# Tuning a minibinder against an AraC family regulator

The target is an AraC family transcriptional regulator from Flavobacterium. Its site spans helices, strands and loops, mixing aromatic patches with charged side chains.

Target sequence: MFLRTEIFPRTILAGNSIKMSFADNRSFELWSGFMPKRKKLANVRRNDLFSLQTYPKGFDFSDATREFTKWAGAAVNPEAEIPEDFKSIEIPEGKYAVFLHVGSGQTAAITFGHIFNHWLPNSGFELDDRPHFEILGAKYKNNDPDSEEEIFIPIR

Starting binder: NYFPRIQKQVERRLKLLKEFEDEEDDDDDDDDDDDDDDEYDDEIPILREAVKDVVKQFEIFIFYYRQ

A model of the two together, with the target as the first chain:
């Protein structure tokens, strides 16, 4: 469900990253490495977790073997020192279309189909070359059909 | 036809995620666990992330294919 457009401020994300593909999705490995150590992060700006993806320029979404980078992390204050076990990435300031996603993998198809096959084509915006991310906030619930999260799609 | 391959990947990943979820993952012993349990709601959010990745990339592919 479309919620709003928003200028998301420049944000530093601290966490882990991993290279993966459609054919070899490594999200379990990524999150399994991050969640146990996330409590070591000091100076966190918000309690929400970020699931973020960066796609190389010219990424071919039809090729399941193409690598992209996924991050699991938390937003930290800009001047925070990042512990050695973490890496960081900047989310540049920019405009996003924000959507609510509720529920399971079945509703994921409905959500992303609406975003990319209905909303974006009719919006007058174009997909921008910035990170994609989802914010797992207070209403995120693992394995729960009532789970809620916000999907941020970079637009220009 | 590229769509059937992506759909099989989604189905395969969903099956793996469901098995992980059902297994509870530690056939190790059972019972004797202490259960300060509820910190276990820090379950790793992998079960939905992998599915969402695959579905999202498929829908972005369709978006670009139709342009």
């Amino acid at each position: 469900m479309f919620l709003r457009t928003e200028i998301f401020p420049r944000t530093i994300l601290a966490g882990n990253s991993i290279k993966m593909s459609f054919a070899d999705n490594r999200s379990f490995e990524l999150w399994s490495g991050f969640m146990p150590k996330r409590k070591k992060l000091a100076n966190v700006r918000r309690n929400d977790l970020f699931s973020l993806q960066t796609y190389p320029k010219g990424f071919d979404f039809s090729d399941a073997t193409r690598e992209f980078t996924k991050w699991a992390g938390a937003a930290v204050n800009p001047e925070a020192e990042i512990p050695e076990d973490f890496k960081s990435i900047e989310i540049p300031e920019g405009k996003y279309a924000v959507f609510l996603h509720v529920g399971s993998g079945q509703t994921a198809a409905i959500t992303f189909g609406h975003i990319f096959n209905h909303w974006l084509p009719n919006s007058g915006f174009e997909l921008d070359d910035r990170p994609h991310f989802e914010i797992l906030g207070a209403k995120y619930k693992n394995n729960d059909p009532d789970s809620e999260e916000e999907i941020f799609i970079p637009i220009r | 036809n590229y769509f059937p391959r992506i759909q099989k990947q989604v189905e395969r990943r969903l099956k793996l995620l469901k098995e992980f979820e059902d297994e509870e993952d530690d056939d190790d012993d059972d019972d004797d666990d202490d259960d300060d349990d509820d910190e276990y709601d820090d379950e790793i959010p992998i079960l939905r992330e992998a599915v969402k990745d695959v579905v999202k990339q498929f829908e972005i592919f369709i978006f670009y294919y139709r342009q």

Nothing here is measured in a lab: every structure and outcome is a computed prediction. The binder meets the site mainly through its second helix. Each mutant is compared with the parent, the best design so far, and its edits carry forward only if it wins.

## Along the second helix

In D53T/F58L, binder D53 starts out hydrogen-bonded to target N25 and S27 and salt-bridged to K70, while binder F58 has no lasting contact. Put simply, the mutant is predicted to stick less tightly. No reliable bound structure emerges; the missing salt bridge is a plausible cause.

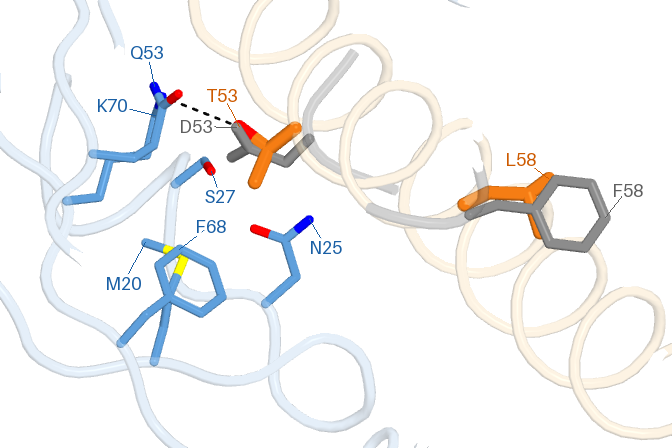
D53T/F58L near target N25, S27 and K70, with old side chains gray, new ones orange and target residues blue. Throughout, dashed lines are the polar contacts of just the one model drawn; only those that persist from model to model count as bonds in the text.

E59R/R66K changes two hydrogen-bond partners of target N117; binder E59 also lies against target F112, G113 and F116. When the pair is modeled, the complex is destabilized. Its geometry is uncertain, but arginine may suit this largely nonpolar patch poorly.

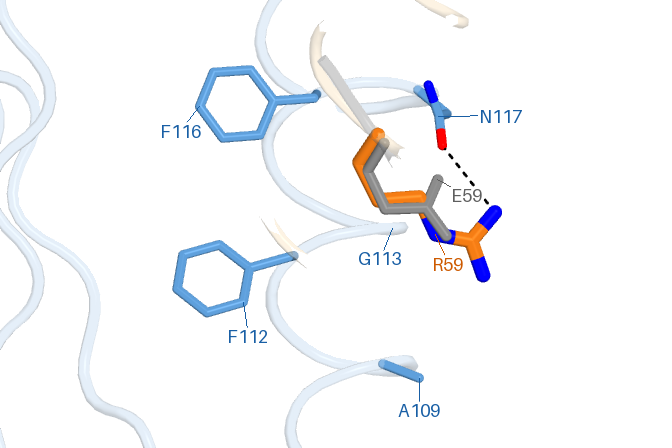
E59R beside target F112, F116 and N117.

R48L/I60M replaces an arginine bonded to the target backbone at G103, K141 and D144, and an isoleucine touching target F61 and F116. Predicted association is disfavored relative to the parent, with no clear placement. Leucine's side chain cannot donate those hydrogen bonds, which may contribute.

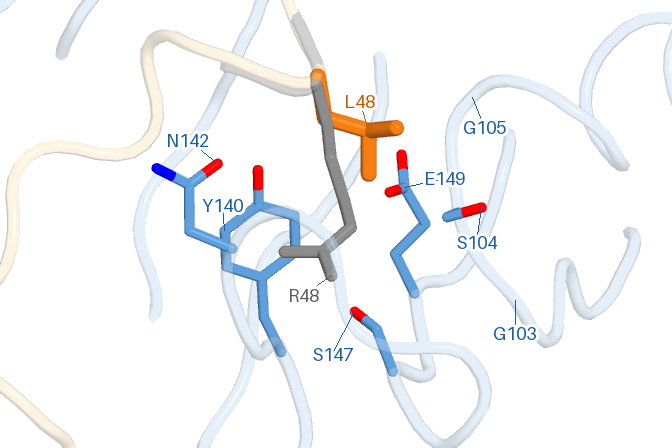
R48L near target G103, Y140 and N142.

Q9L/K52Y/F61Y/F63N alters contacts with, respectively, target A23, E149, F61 and F116. Per the model, binding moves downward. Without a dependable structure, a lost salt bridge at binder position 52 and a lost ring at 63 are only suspects.

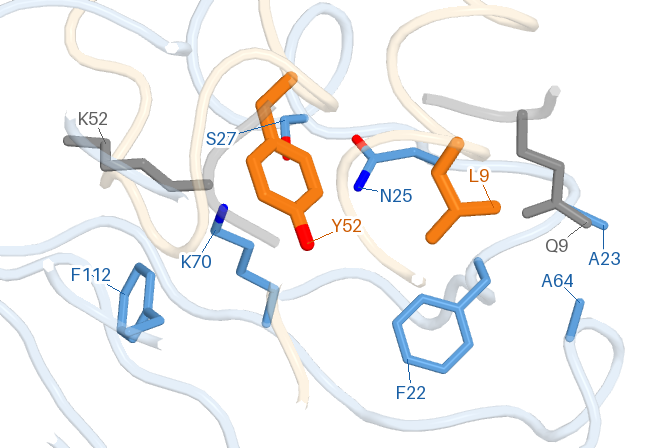
K52Y and Q9L, overlaid on the parent's pose, with target A23, K70 and F112.

The binder is next altered by E43F/L47N, where the glutamate has no regular partner and the leucine grazes target N143. Its predicted grip loosens, and its placement becomes unclear. Such sparse contacts do not explain the result.

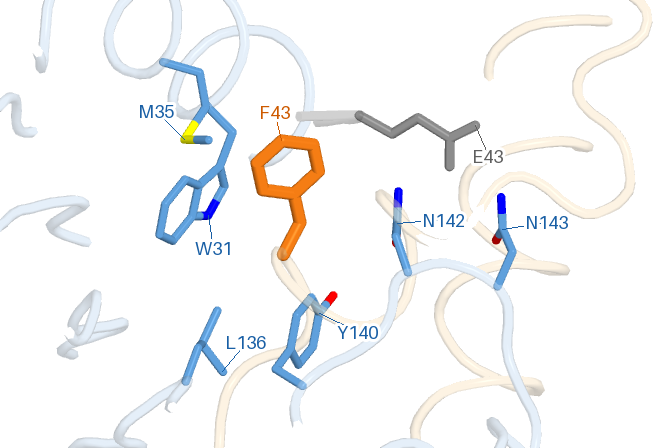
E43F, overlaid on the parent's pose, near target W31, M35 and Y140.

## The charged center and its flanks

In K56F/Q57H, the original lysine salt-bridges target E134 and hydrogen-bonds to target Q53 and H132; the glutamine rests on target F22 and F61. This mutant is expected to stick less tightly. It finds no convincing pose, perhaps because phenylalanine cannot satisfy the lysine's polar partners.

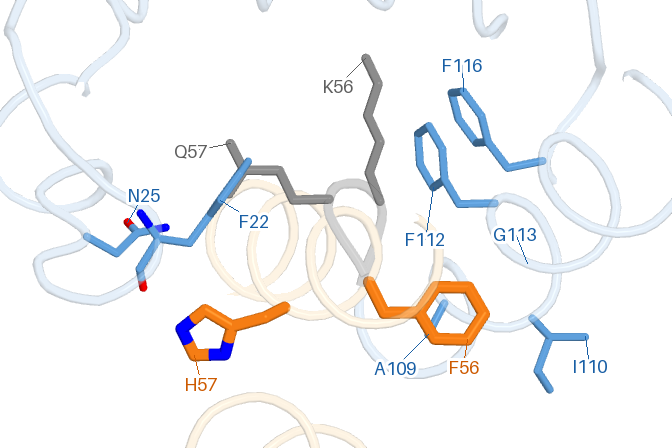
K56F/Q57H with target F22, F112 and F116.

Q9T/V51I edits residues touching target A23 and G105, respectively. The modeled complex is destabilized and poorly defined. Isoleucine may fit less well against the glycine, though either edit could be responsible.

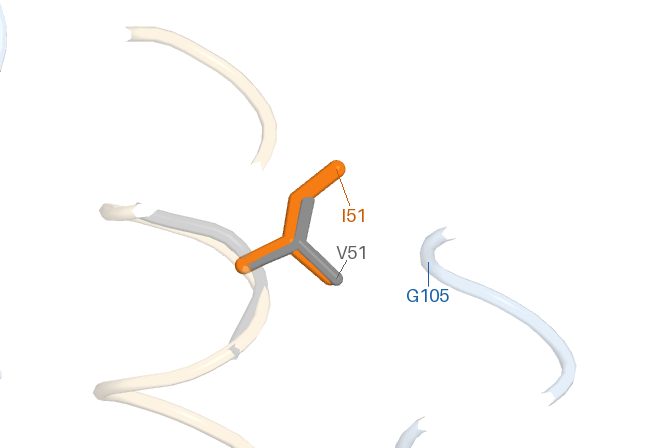
V51I beside target G105.

E43S/P45L/K56L/F61I changes an unpaired glutamate, a proline against target W31, M35, L136 and Y140, the lysine bridging target E134, and a ring against target F61 and S62. Computed association is less favorable than the parent's. No trustworthy structure results, and losing the charge at binder position 56 is again a candidate cause.

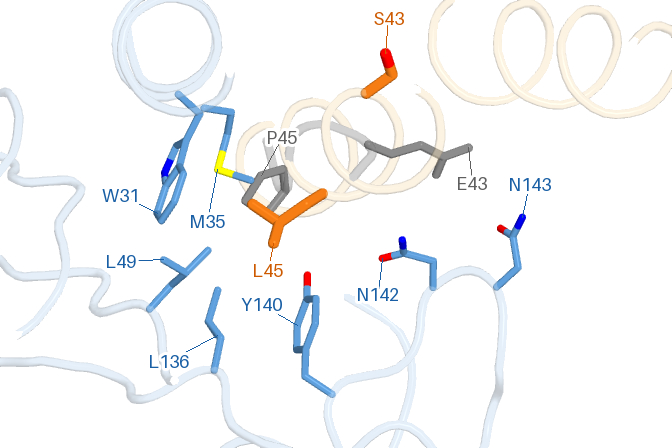
P45L and E43S near target W31, M35, L136 and Y140.

Q57I/R66Q replaces the glutamine on target F22 and F61 and the arginine bonded to target N117. Predicted binding falls, leaving the pose unresolved. A branched side chain may crowd binder position 57, or the arginine's bond may be missed.

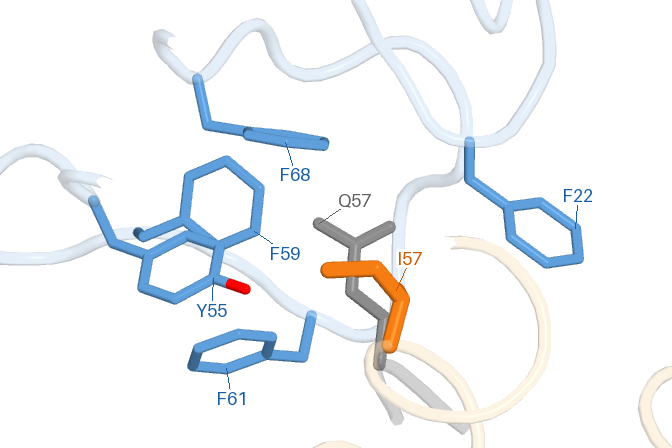
Q57I among target F22, F61 and F68.

K56Y/Q57M returns to the lysine paired with target E134 and the glutamine beside target F22. The computed grip weakens, with no settled arrangement. Tyrosine's hydroxyl is probably no substitute for a positive charge, although methionine may share the blame.

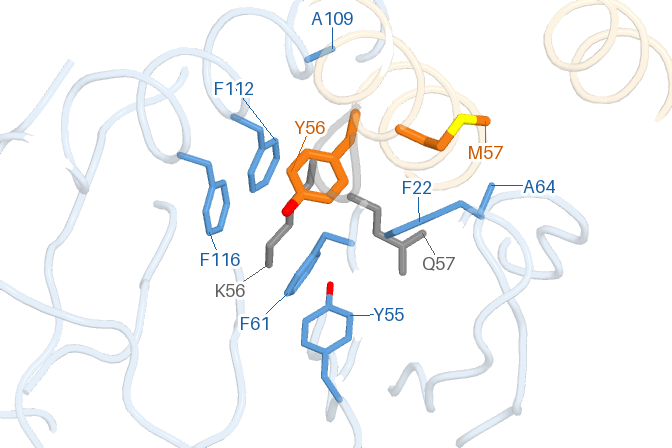
K56Y/Q57M with target F22, F61 and F112.

## The aromatic patches and the surface between them

In P45F/F63Y, the proline sits against target W31, M35, L136 and Y140, and the phenylalanine against target F116, L120 and P121. This mutant is predicted to stick far more tightly and becomes the parent.

Binder F45 keeps the proline's partners and also reaches target L49, suggesting a better-filled hydrophobic pocket. Binder Y63 lies on target F116 and N117. The whole binder shifts: its Y2 gains target A23, A64 and T65, while its E49 loses bonds to target S51 and K70. Neither edit can take sole credit.

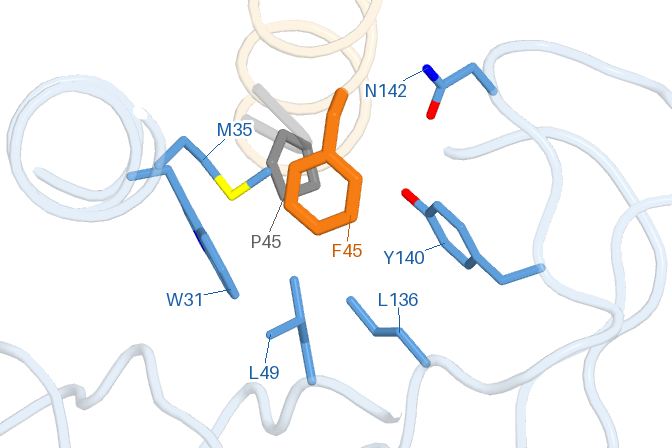
P45F among target W31, M35, L49, L136 and Y140.

E43K/E49Q/K56R/E59I changes four charged residues. Binder E43 now brushes target F28, and binder E49 sits near the like charges of target E134 and E149. Binder K56 bridges target E134, while binder E59 touches target A109 and G113. When modeled, the complex is stabilized, so all four edits carry forward.

Binder Q49 retains a hydrogen bond to target Y140 while presumably relieving repulsion. The new arginine preserves the salt bridge, the isoleucine offers a nonpolar surface to target A109 and F112, and binder K43 has no persistent contact. Their separate contributions are unknown.

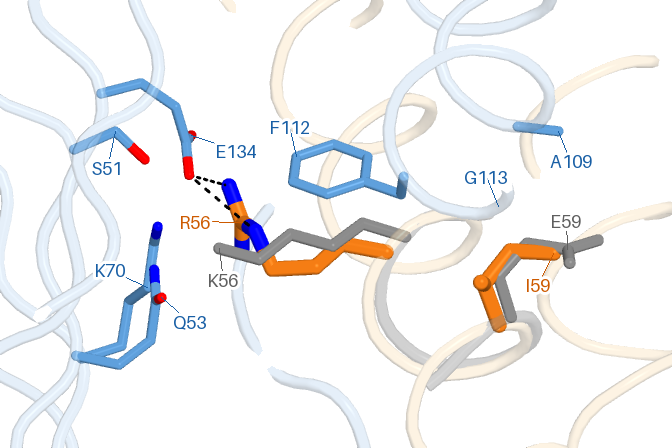
K56R and E59I with target Q53, A109, F112 and E134.

Y2Q/I46A replaces a tyrosine on target A23, A64 and T65 and an isoleucine on target F28, W31, S32 and M35. Predicted association is disfavored relative to the parent. The glutamine keeps only target A64, adding a backbone hydrogen bond, and the alanine falls short of target M35. Thinner packing is the likely cost.

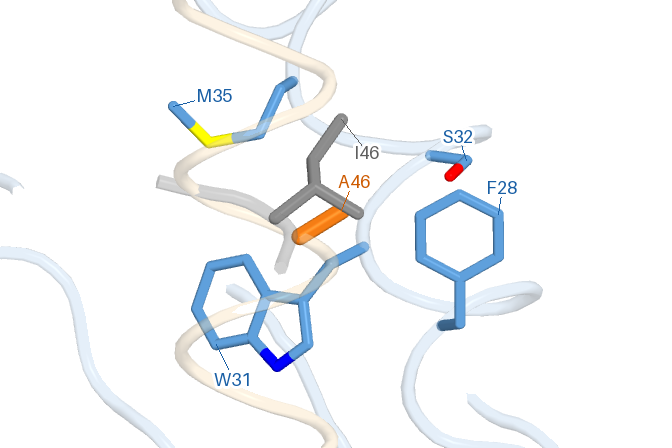
I46A beside target F28, W31, S32 and M35.

In I6L/R13F/R56L/I59K, the outgoing residues contact, in order, target F22, the N25 backbone, E134, and the A109 and F112 patch. Per the model, binding drops sharply, and no credible pose remains. Removing the salt bridge while placing a charge on a nonpolar patch may be doubly costly.

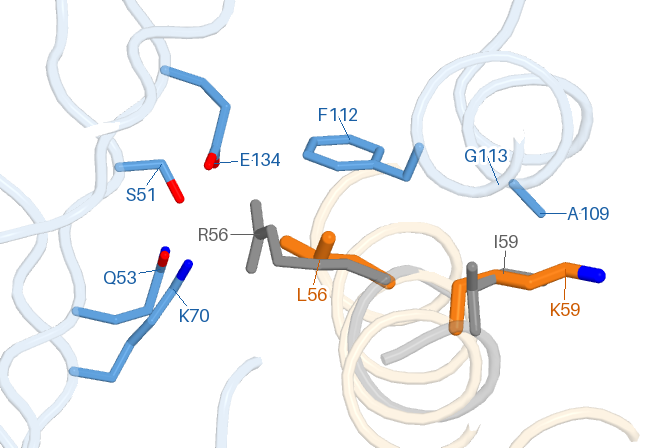
R56L and I59K near target A109, F112 and E134.

D42H/Q49Y/K52V/Y63G alters an aspartate bridging target R38, a glutamine bonded to target Y140, a lysine bridging target E134 and E149, and a ring on target F116, N117 and P121. The predicted grip loosens greatly. The bound geometry is unreliable, but lost charge pairing, lost packing and glycine's tendency to weaken helices could all contribute.

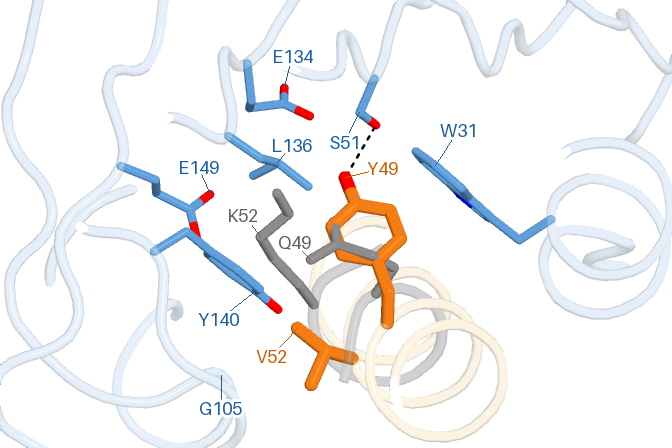
Q49Y and K52V with target W31, E134, Y140 and E149.

## The loops around the site

In K18R/V51I/Y63F/Y64F, the lysine has no stable contact, the valine touches target G105 and Q106, and both tyrosines touch target F116. This mutant is predicted to hold less tightly. Binder I51 loses target G105, binder F63 keeps the tyrosine's partners, and binder F64 trades target F116 for L127. Binder R48 also loses its bond to the target N142 backbone. These small changes may add up.

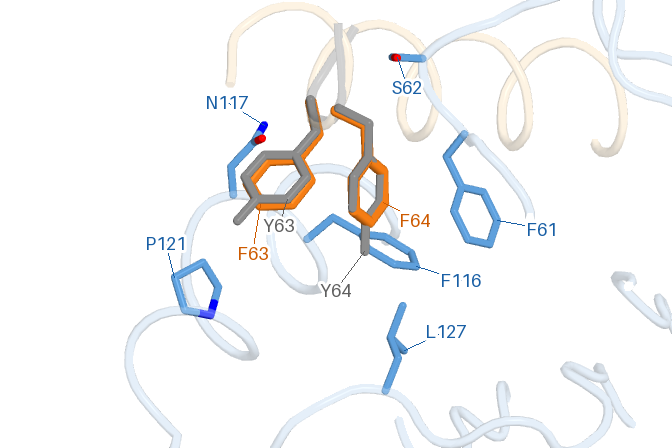
Y63F and Y64F near target F61, F116, P121 and L127.

I44L/Q57A changes an isoleucine on target N142 and a glutamine now hydrogen-bonded to target N25 and the F22 backbone. The modeled complex is stabilized, and both edits are kept. Binder L44 touches target N142 and N143, binder F45 gains target N142, and binder A57 still meets target F22. Added loop packing, or alanine's small size and preference for helices, may outweigh the lost hydrogen bonds.

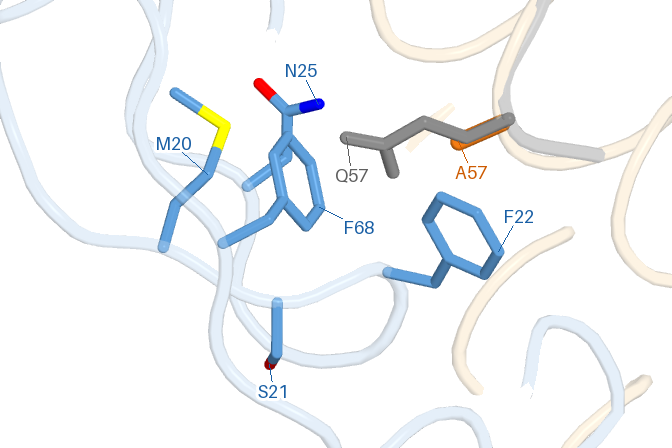
Q57A beside target F22 and N25.

## What this target wants from a binder

The best design carries E43K/I44L/P45F/E49Q/K56R/Q57A/E59I/F63Y. Its interface is modeled with confidence, and its predicted binding is far better than the starting binder's.

Final binder: NYFPRIQKQVERRLKLLKEFEDEEDDDDDDDDDDDDDDEYDDKLFILRQAVKDVVRAFIIFIYYYRQ

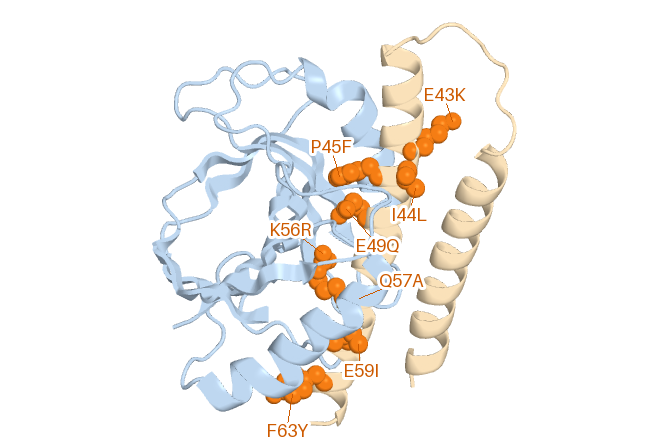
The final complex, with the target pale blue, the binder pale orange and side chains that differ from the start as orange spheres.

Because every mutant combines edits, preferences at single positions are inferences. The predictions favor a helix with aromatic anchors at both ends: binder F45 in the pocket around target W31, L49 and Y140, and binder Y63 and Y64 near target F116. Nonpolar side chains at binder positions 44, 46 and 59 add packing, while a small alanine suffices at 57.

Between the anchors, the predictions favor matched charges. Binder K52 and R56 face the acidic patch of target E134 and E149, with neutral Q49 beside them on the binder. Binder D53 pairs with target K70, and binder R48 donates hydrogen bonds to the target's loop backbones.

The changes to avoid, judging from mutants predicted to bind less well, are uncharged residues at binder positions 48, 52, 53 or 56, a positive charge at 59, isoleucine at 51, a shortened side chain at 46, and loss of the ring at 63.